# A helical minibinder against the ferric uptake regulator FUR

An arginine on a loop marked one edge of the binding site on this target, the ferric uptake regulation protein FUR from Actinomycetota. The rest of the site was largely helical and included a tyrosine and further arginines. The binder was a 68-residue minibinder with two helices.

Target sequence: MDAEDWVEHARRALSESGHRSGGARAAVVELLAEQDCCVSAQEIHASLRERSRGAGLASVYRALDVLAQLRLVHRVDVDDVARYEPALPSGEHHHHAVCESCGRRDAFADPELERLIDAVGDRLGYAIEGHDIVLRGACPQCADR

Starting binder: SMKRTLLRILDTIESIINKIHAYLHYQITNSPKLSKKEKKEALAIIKAIAFILLDIVEDNKDEVDKMN

Modelled complex:
């Protein structure tokens, strides 16, 4: 799914849930689709201000909360900061590796990991609704030190 | 028009809510008197208050949109 397909999916899900179109939620959806990696509410707020979109920080927080409830975004905690990225309708996830030395963040996806997570959920008898994996360590540059 | 005027008032109220939240957020975050736990709790409280107020604003915008 590309960025424009996700935007249309998110807009449709918001409309079907009875949420008002436009405003902070629309701006957040559009901005998230443009990001290469997960972003914090503060980063979203700063970017929207640069674009004169008028969304305040509390409105950004609320928009993200609604999107997360609808499973349109994934929340990833990186360096004690909540960060957000688009969630695919298929349930596929990007996971993250964080360099604790320099703060480098790399996204990865692994179909075998997803299959194993599903198998664990089946063994526990859970209806798994989401998962977050963050690998922490040293990136290639920092590991050579 | 009355509809446009009411929507502008609601937008102004939304802006005020966000400004008050931003002020409190800054004061709590930069407080030398609050522990990390106290900051986390206070930030959660102002967020919850802002959510309630923003929900009210949105509900009123929906009512205004129904006007003719």

All structures and outcomes here were computed, with no binding measurements behind them.

In the starting model, binder helix 1 met target G56 to S59 and Y61, while helix 2 ran past target Y61, R62 and D65 toward R25 and the loop arginine, R20. Each trial made one mutation in the current lead, the best design up to that point.

## 1. V64A

Provided V64A was present, the binder's hold on the target was predicted to tighten. Neither valine nor alanine at this helix 2 position made a lasting target contact, so the interface offered no explanation. Alanine favors helices more than valine does, which may have helped. V64A was carried forward.

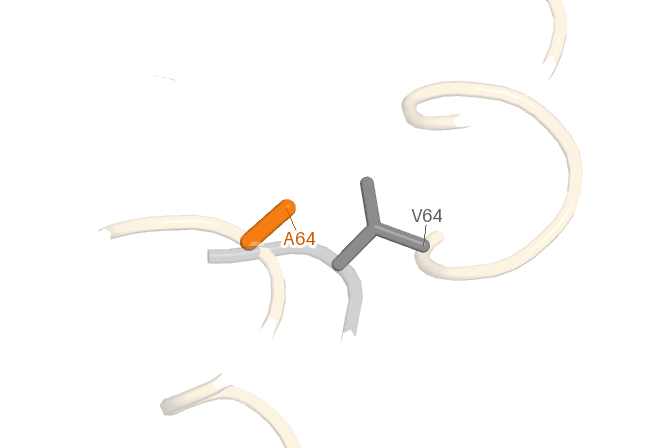
Binder mutation V64A, with the old side chain gray and the new one orange; target residues, blue in close-ups, are too distant to appear here. These views use one predicted model apiece and draw its polar contacts as dashes; some don't hold up in repeat predictions, and the text doesn't count them.

## 2. D55E

Judged against the current lead, D55E conferred diminished predicted binding. The longer acid kept helix 2's salt bridge to target R62 and also lay against that arginine. Binder E58 gained a bridge to R62 but stopped packing against target R20, and binder K61 came near R20's like charge. That rearrangement may have outweighed the gains, and D55 stayed.

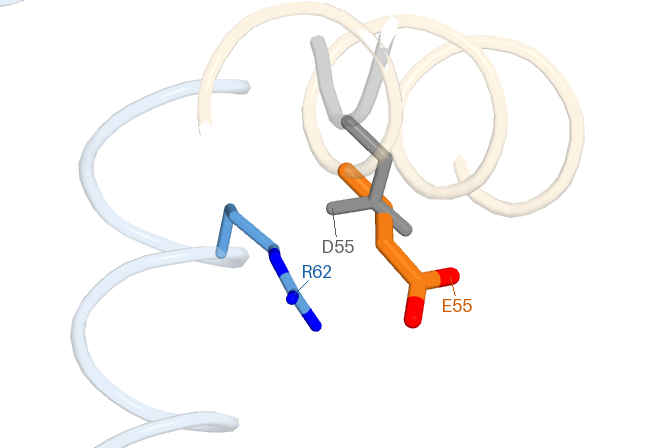
Binder mutation D55E beside target R62.

## 3. D65E

The computed result for D65E was much weaker binding. Binder D65, near the end of helix 2, had formed a salt bridge with target R20. Glutamate preserved the charge, yet the complex could no longer be placed reliably, leaving the cause unclear. The lead was unchanged.

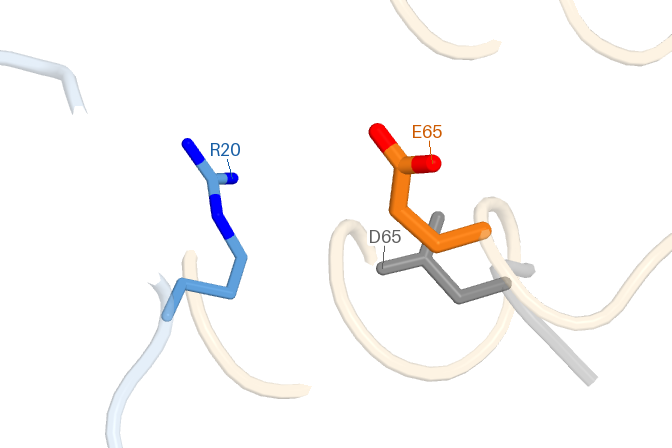
Binder mutation D65E beside target R20.

## 4. K61Y

With K61Y applied, binding was expected to be greatly reduced. Binder K61 in helix 2 had rested against target R20. Tyrosine can stack on arginine, but this variant yielded no dependable binding arrangement, so there were no new contacts to interpret. Lysine was retained.

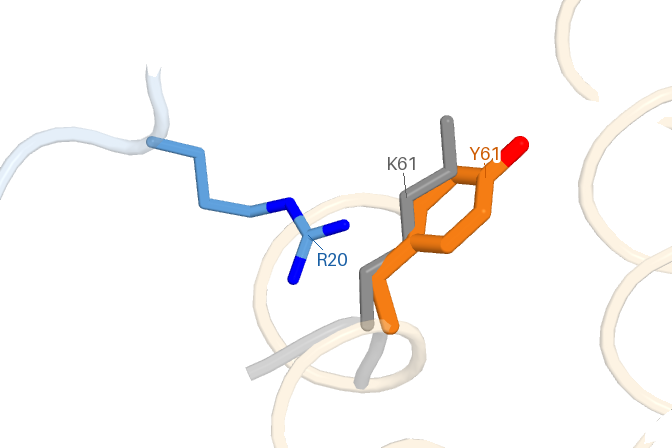
Binder mutation K61Y beside target R20.

## 5. F51Y

When F51Y was introduced, the prediction was far looser binding. Binder F51, midway along helix 2, had nestled against target Y61, R62 and D65. Tyrosine added only a hydroxyl, yet the binder's placement became uncertain. Perhaps the spot could not accommodate a polar group at the ring's tip. The mutation was dropped.

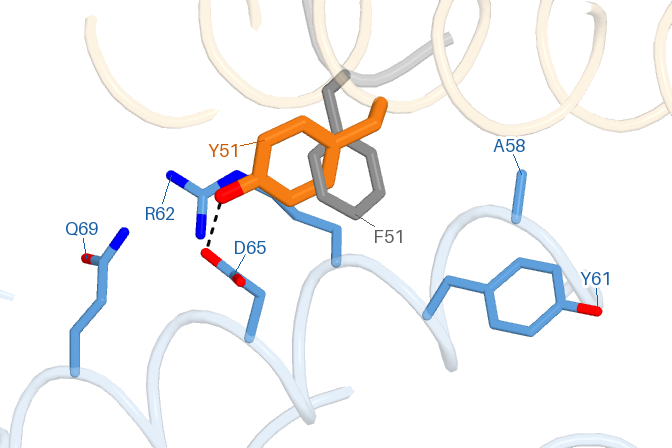
Binder mutation F51Y among target A58, Y61, R62, D65 and Q69.

## 6. F51K

Predicted binding after F51K was much weaker. Lysine touched target D65 and formed a salt bridge with it, but lost the ring's contacts with target Y61 and R62. Binder E58 newly packed against R62. An ion pair was apparently a poor substitute for a broad nonpolar face, and F51 stayed.

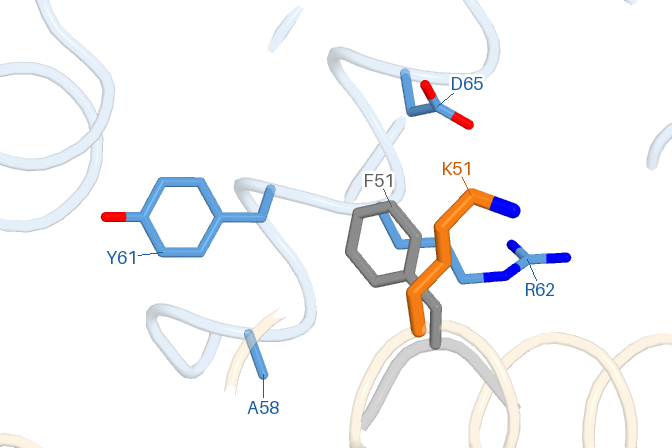
Binder mutation F51K among target A58, Y61, R62 and D65.

## 7. D62T

With D62T present, the binder's modelled hold tightened. Both aspartate and threonine at this helix 2 position only grazed target R20, and the one new feature, binder K61 near R20's like charge, was hardly favorable. The contacts did not account for the gain. D62T joined V64A in the current lead.

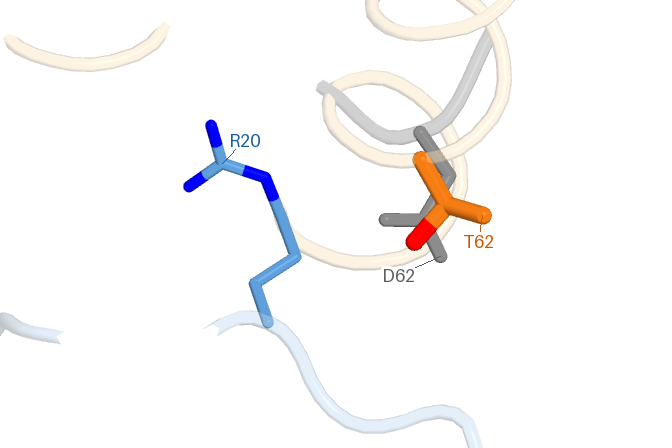
Binder mutation D62T beside target R20.

## 8. K47Y

Compared with the current lead, K47Y conferred sharply diminished predicted binding. Like the lysine, the tyrosine on helix 2 lay against target Y61, and it added a hydrogen bond to target D65. The contact changes alone did not explain the decline, though losing a flexible, positive side chain near that acid may have mattered. K47 was kept.

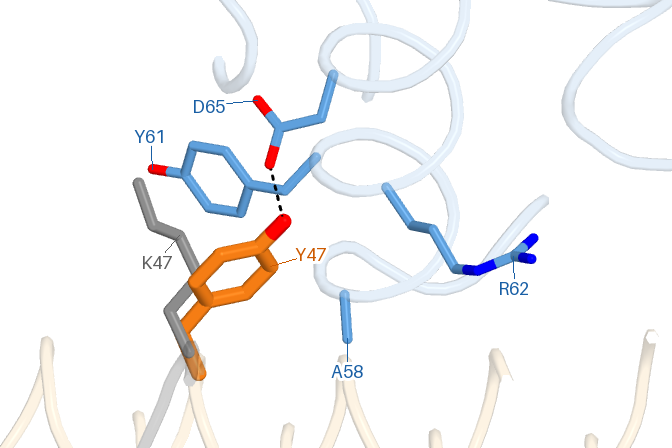
Binder mutation K47Y among target A58, Y61, R62 and D65.

## 9. D65E

Computed binding for D65E, now tested alongside D62T, was essentially unaltered. Glutamate kept the salt bridge to target R20 and packed against it, while binder E58 also bridged to R20. The contrast with trial 3 suggested that tolerance for the longer acid depended on the neighboring sequence. The lead kept D65.

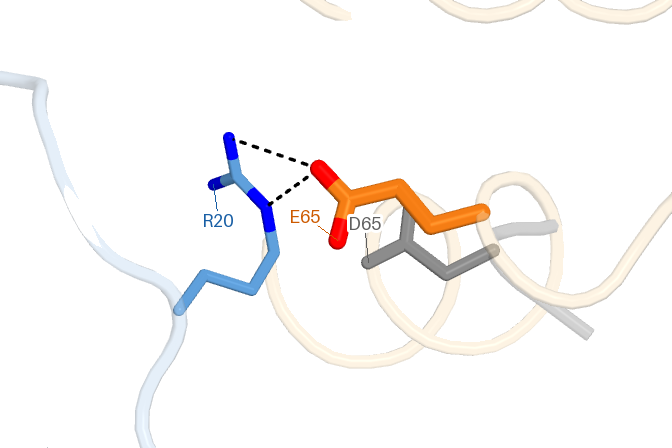
Binder mutation D65E beside target R20.

## 10. F51A

With F51A applied, binding was presumably much reduced, according to the prediction. Alanine removed the ring that had covered target Y61, R62 and D65, and no trustworthy complex emerged. Together with the tyrosine and lysine results, this suggested that the position needed both bulk and a nonpolar tip. F51 remained.

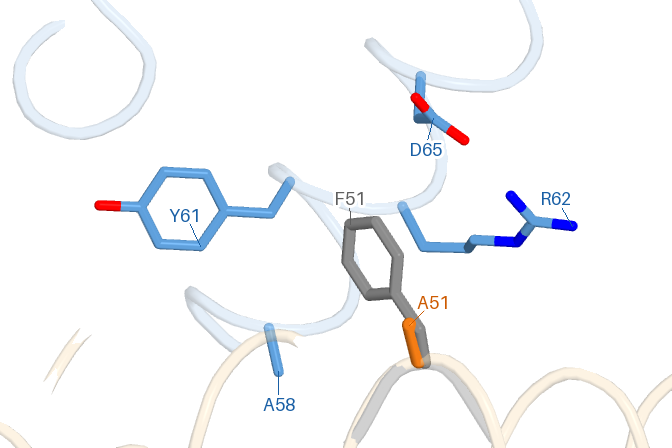
Binder mutation F51A, laid onto the earlier design's pose, among target A58, Y61, R62 and D65.

## 11. K61Y

When K61Y was introduced into the lead carrying D62T, far looser binding was predicted. Tyrosine still packed against target R20 and removed the like-charge pairing. However, binder D65 lost its salt bridge to R20, and binder E14 gained one. The ring may have disturbed how the arginine was held, which could also fit trial 4. K61 stayed.

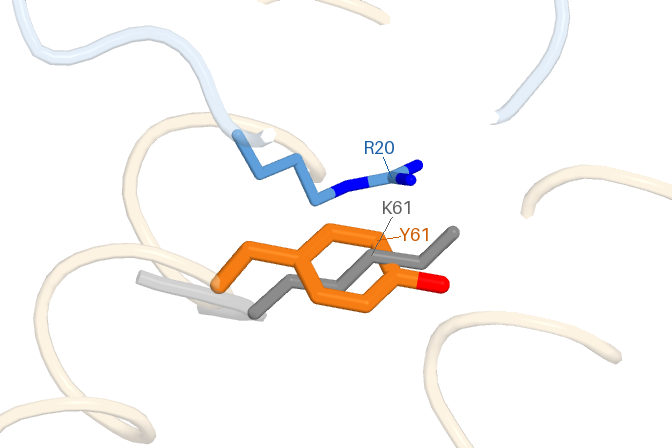
Binder mutation K61Y beside target R20.

## 12. D65L

Modelled binding after D65L was far weaker. Leucine could not replace the binder aspartate's salt bridge with target R20, and the model found no convincing way to dock the variant. Loss of the negative charge was a plausible cause, and the mutation was discarded.

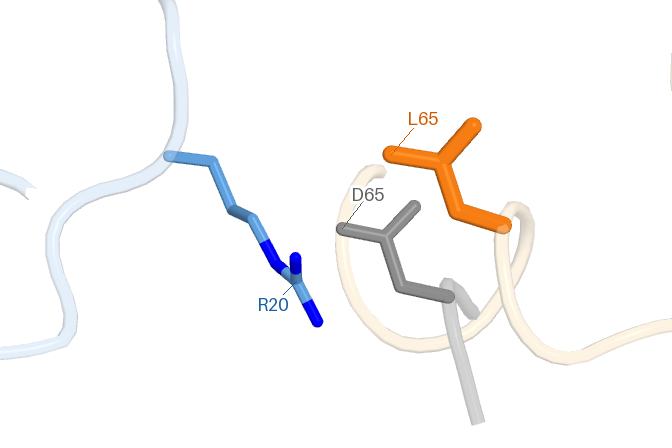
Binder mutation D65L beside target R20.

## 13. L7W

Given L7W, the binder's hold was predicted to loosen. Binder L7 in helix 1 had only brushed target R20, whereas tryptophan packed against it. Salt bridges also appeared from binder K36 to target D80 and from binder E58 to R20. These additions did not explain the decline, although the large ring may have crowded the arginine. L7 was retained.

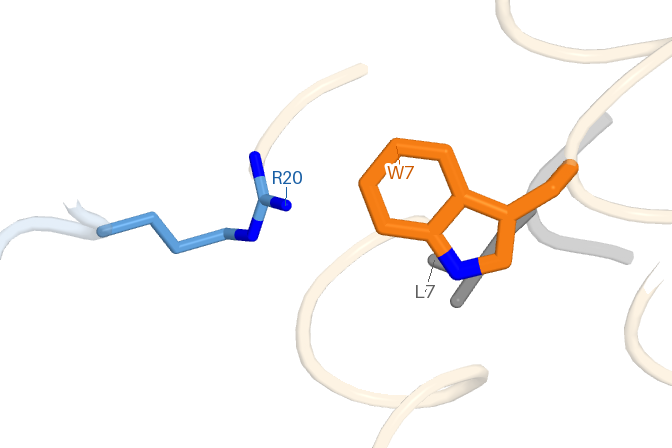
Binder mutation L7W beside target R20.

## 14. L54I

Against the current lead, L54I conferred greatly diminished computed binding. Binder L54 in helix 2 had rested on target A58, and isoleucine also touched S59 and R62. Binder E58 traded its packing on target R20 for a salt bridge, and binder K61's like-charge approach to R20 disappeared. Branching nearer the backbone may have altered how the helix sat. The lead kept leucine.

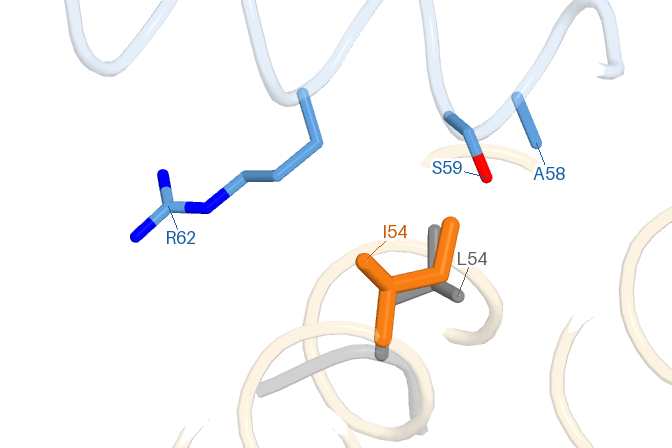
Binder mutation L54I among target A58, S59 and R62.

## 15. D65G

The calculation for D65G gave much weaker binding. Glycine gave up the salt bridge to target R20 and made no persistent target contact. It also tends to destabilize helices. Alongside the leucine and glutamate results, this suggested that an acid was necessary here, though not always sufficient. Binder D65 stayed.

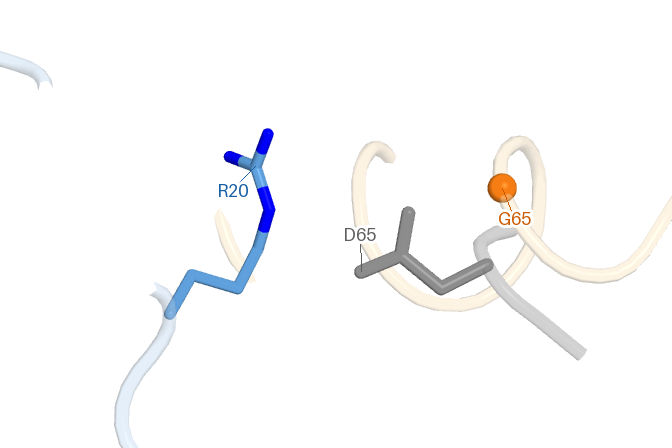
Binder mutation D65G beside target R20.

## 16. L54M

With L54M applied, expected binding was greatly reduced. Leucine's contact with target A58 gave way to a complex too uncertain to interpret. Since methionine and isoleucine are both hydrophobic and close to leucine in size, the position probably depended on exact shape. L54 remained.

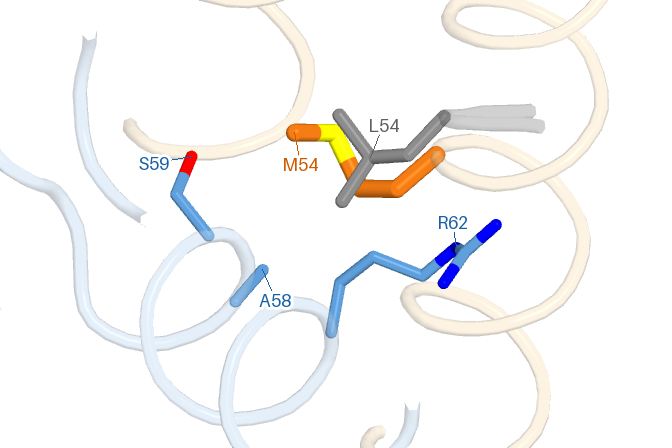
Binder mutation L54M among target A58, S59 and R62.

## 17. H21F

When H21F was introduced, the model showed tighter binding. Phenylalanine on helix 1 touched target L57, A58 and Y61, just as histidine had, and its nonpolar ring probably suited that hydrophobic patch better. Nearby, binder N18 gained a hydrogen bond to the backbone of target L57, while binder H25 packed against target Q42 and hydrogen-bonded to Y61. H21F entered the current lead.

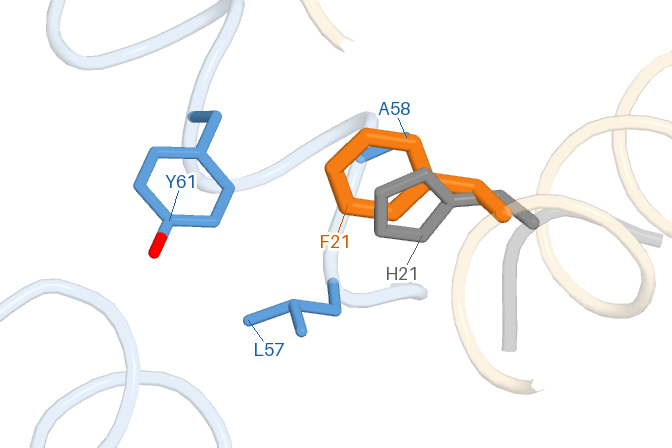
Binder mutation H21F among target L57, A58 and Y61.

## 18. I52K

Predicted binding after I52K was about the same. Neither residue at this helix 2 position engaged the target consistently, which probably explained why such a large chemical change mattered so little. The mutation was not carried forward.

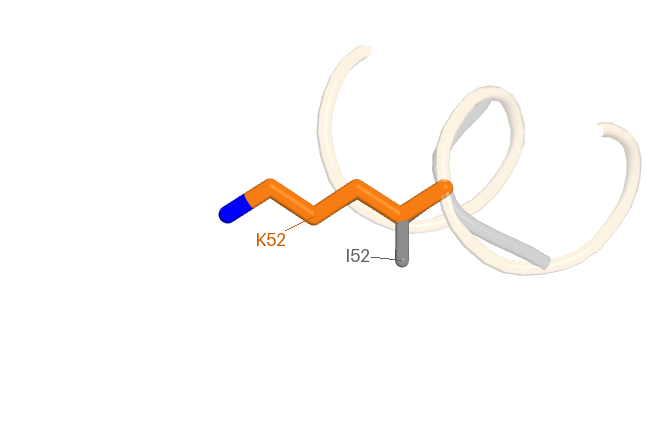
Binder mutation I52K, with no target residue near enough to be drawn.

## The resulting design

The best design was H21F+D62T+V64A. Its interface was modelled with confidence, and its predicted binding was far better than that of the starting design.

Final binder: SMKRTLLRILDTIESIINKIFAYLHYQITNSPKLSKKEKKEALAIIKAIAFILLDIVEDNKTEADKMN

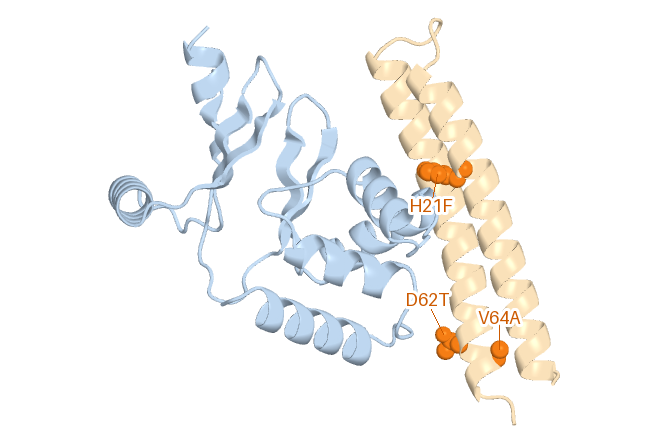
The whole final complex, with the target pale blue, the binder pale orange and the side chains that differ from the start as orange spheres.

## What this target wants from a binder

The predictions favored nonpolar side chains of particular shapes at the center: phenylalanine at binder position 21 over target L57, A58 and Y61, phenylalanine at 51 against target Y61, R62 and D65, and leucine at 54 on target A58. Binder E14 and N18 supplied hydrogen bonds around target S59, H25 bonded to target Y61, and K36 paired with target D80, although these positions were never varied.

The target's arginines were best met by acids: binder D55 for R62, E58 for R25, and D65 for R20, where glutamate was tolerated only alongside D62T. Lysine was preferred to tyrosine at binder positions 47 and 61. Threonine at 62 and alanine at 64 were favored despite little or no target contact.

The predictions argued against replacing binder F51, reshaping L54, lengthening D55, neutralizing D65, or putting large rings at positions 7 and 61 beside target R20. Extra contacts alone were a poor guide, since several mutations added them while predicted binding fell.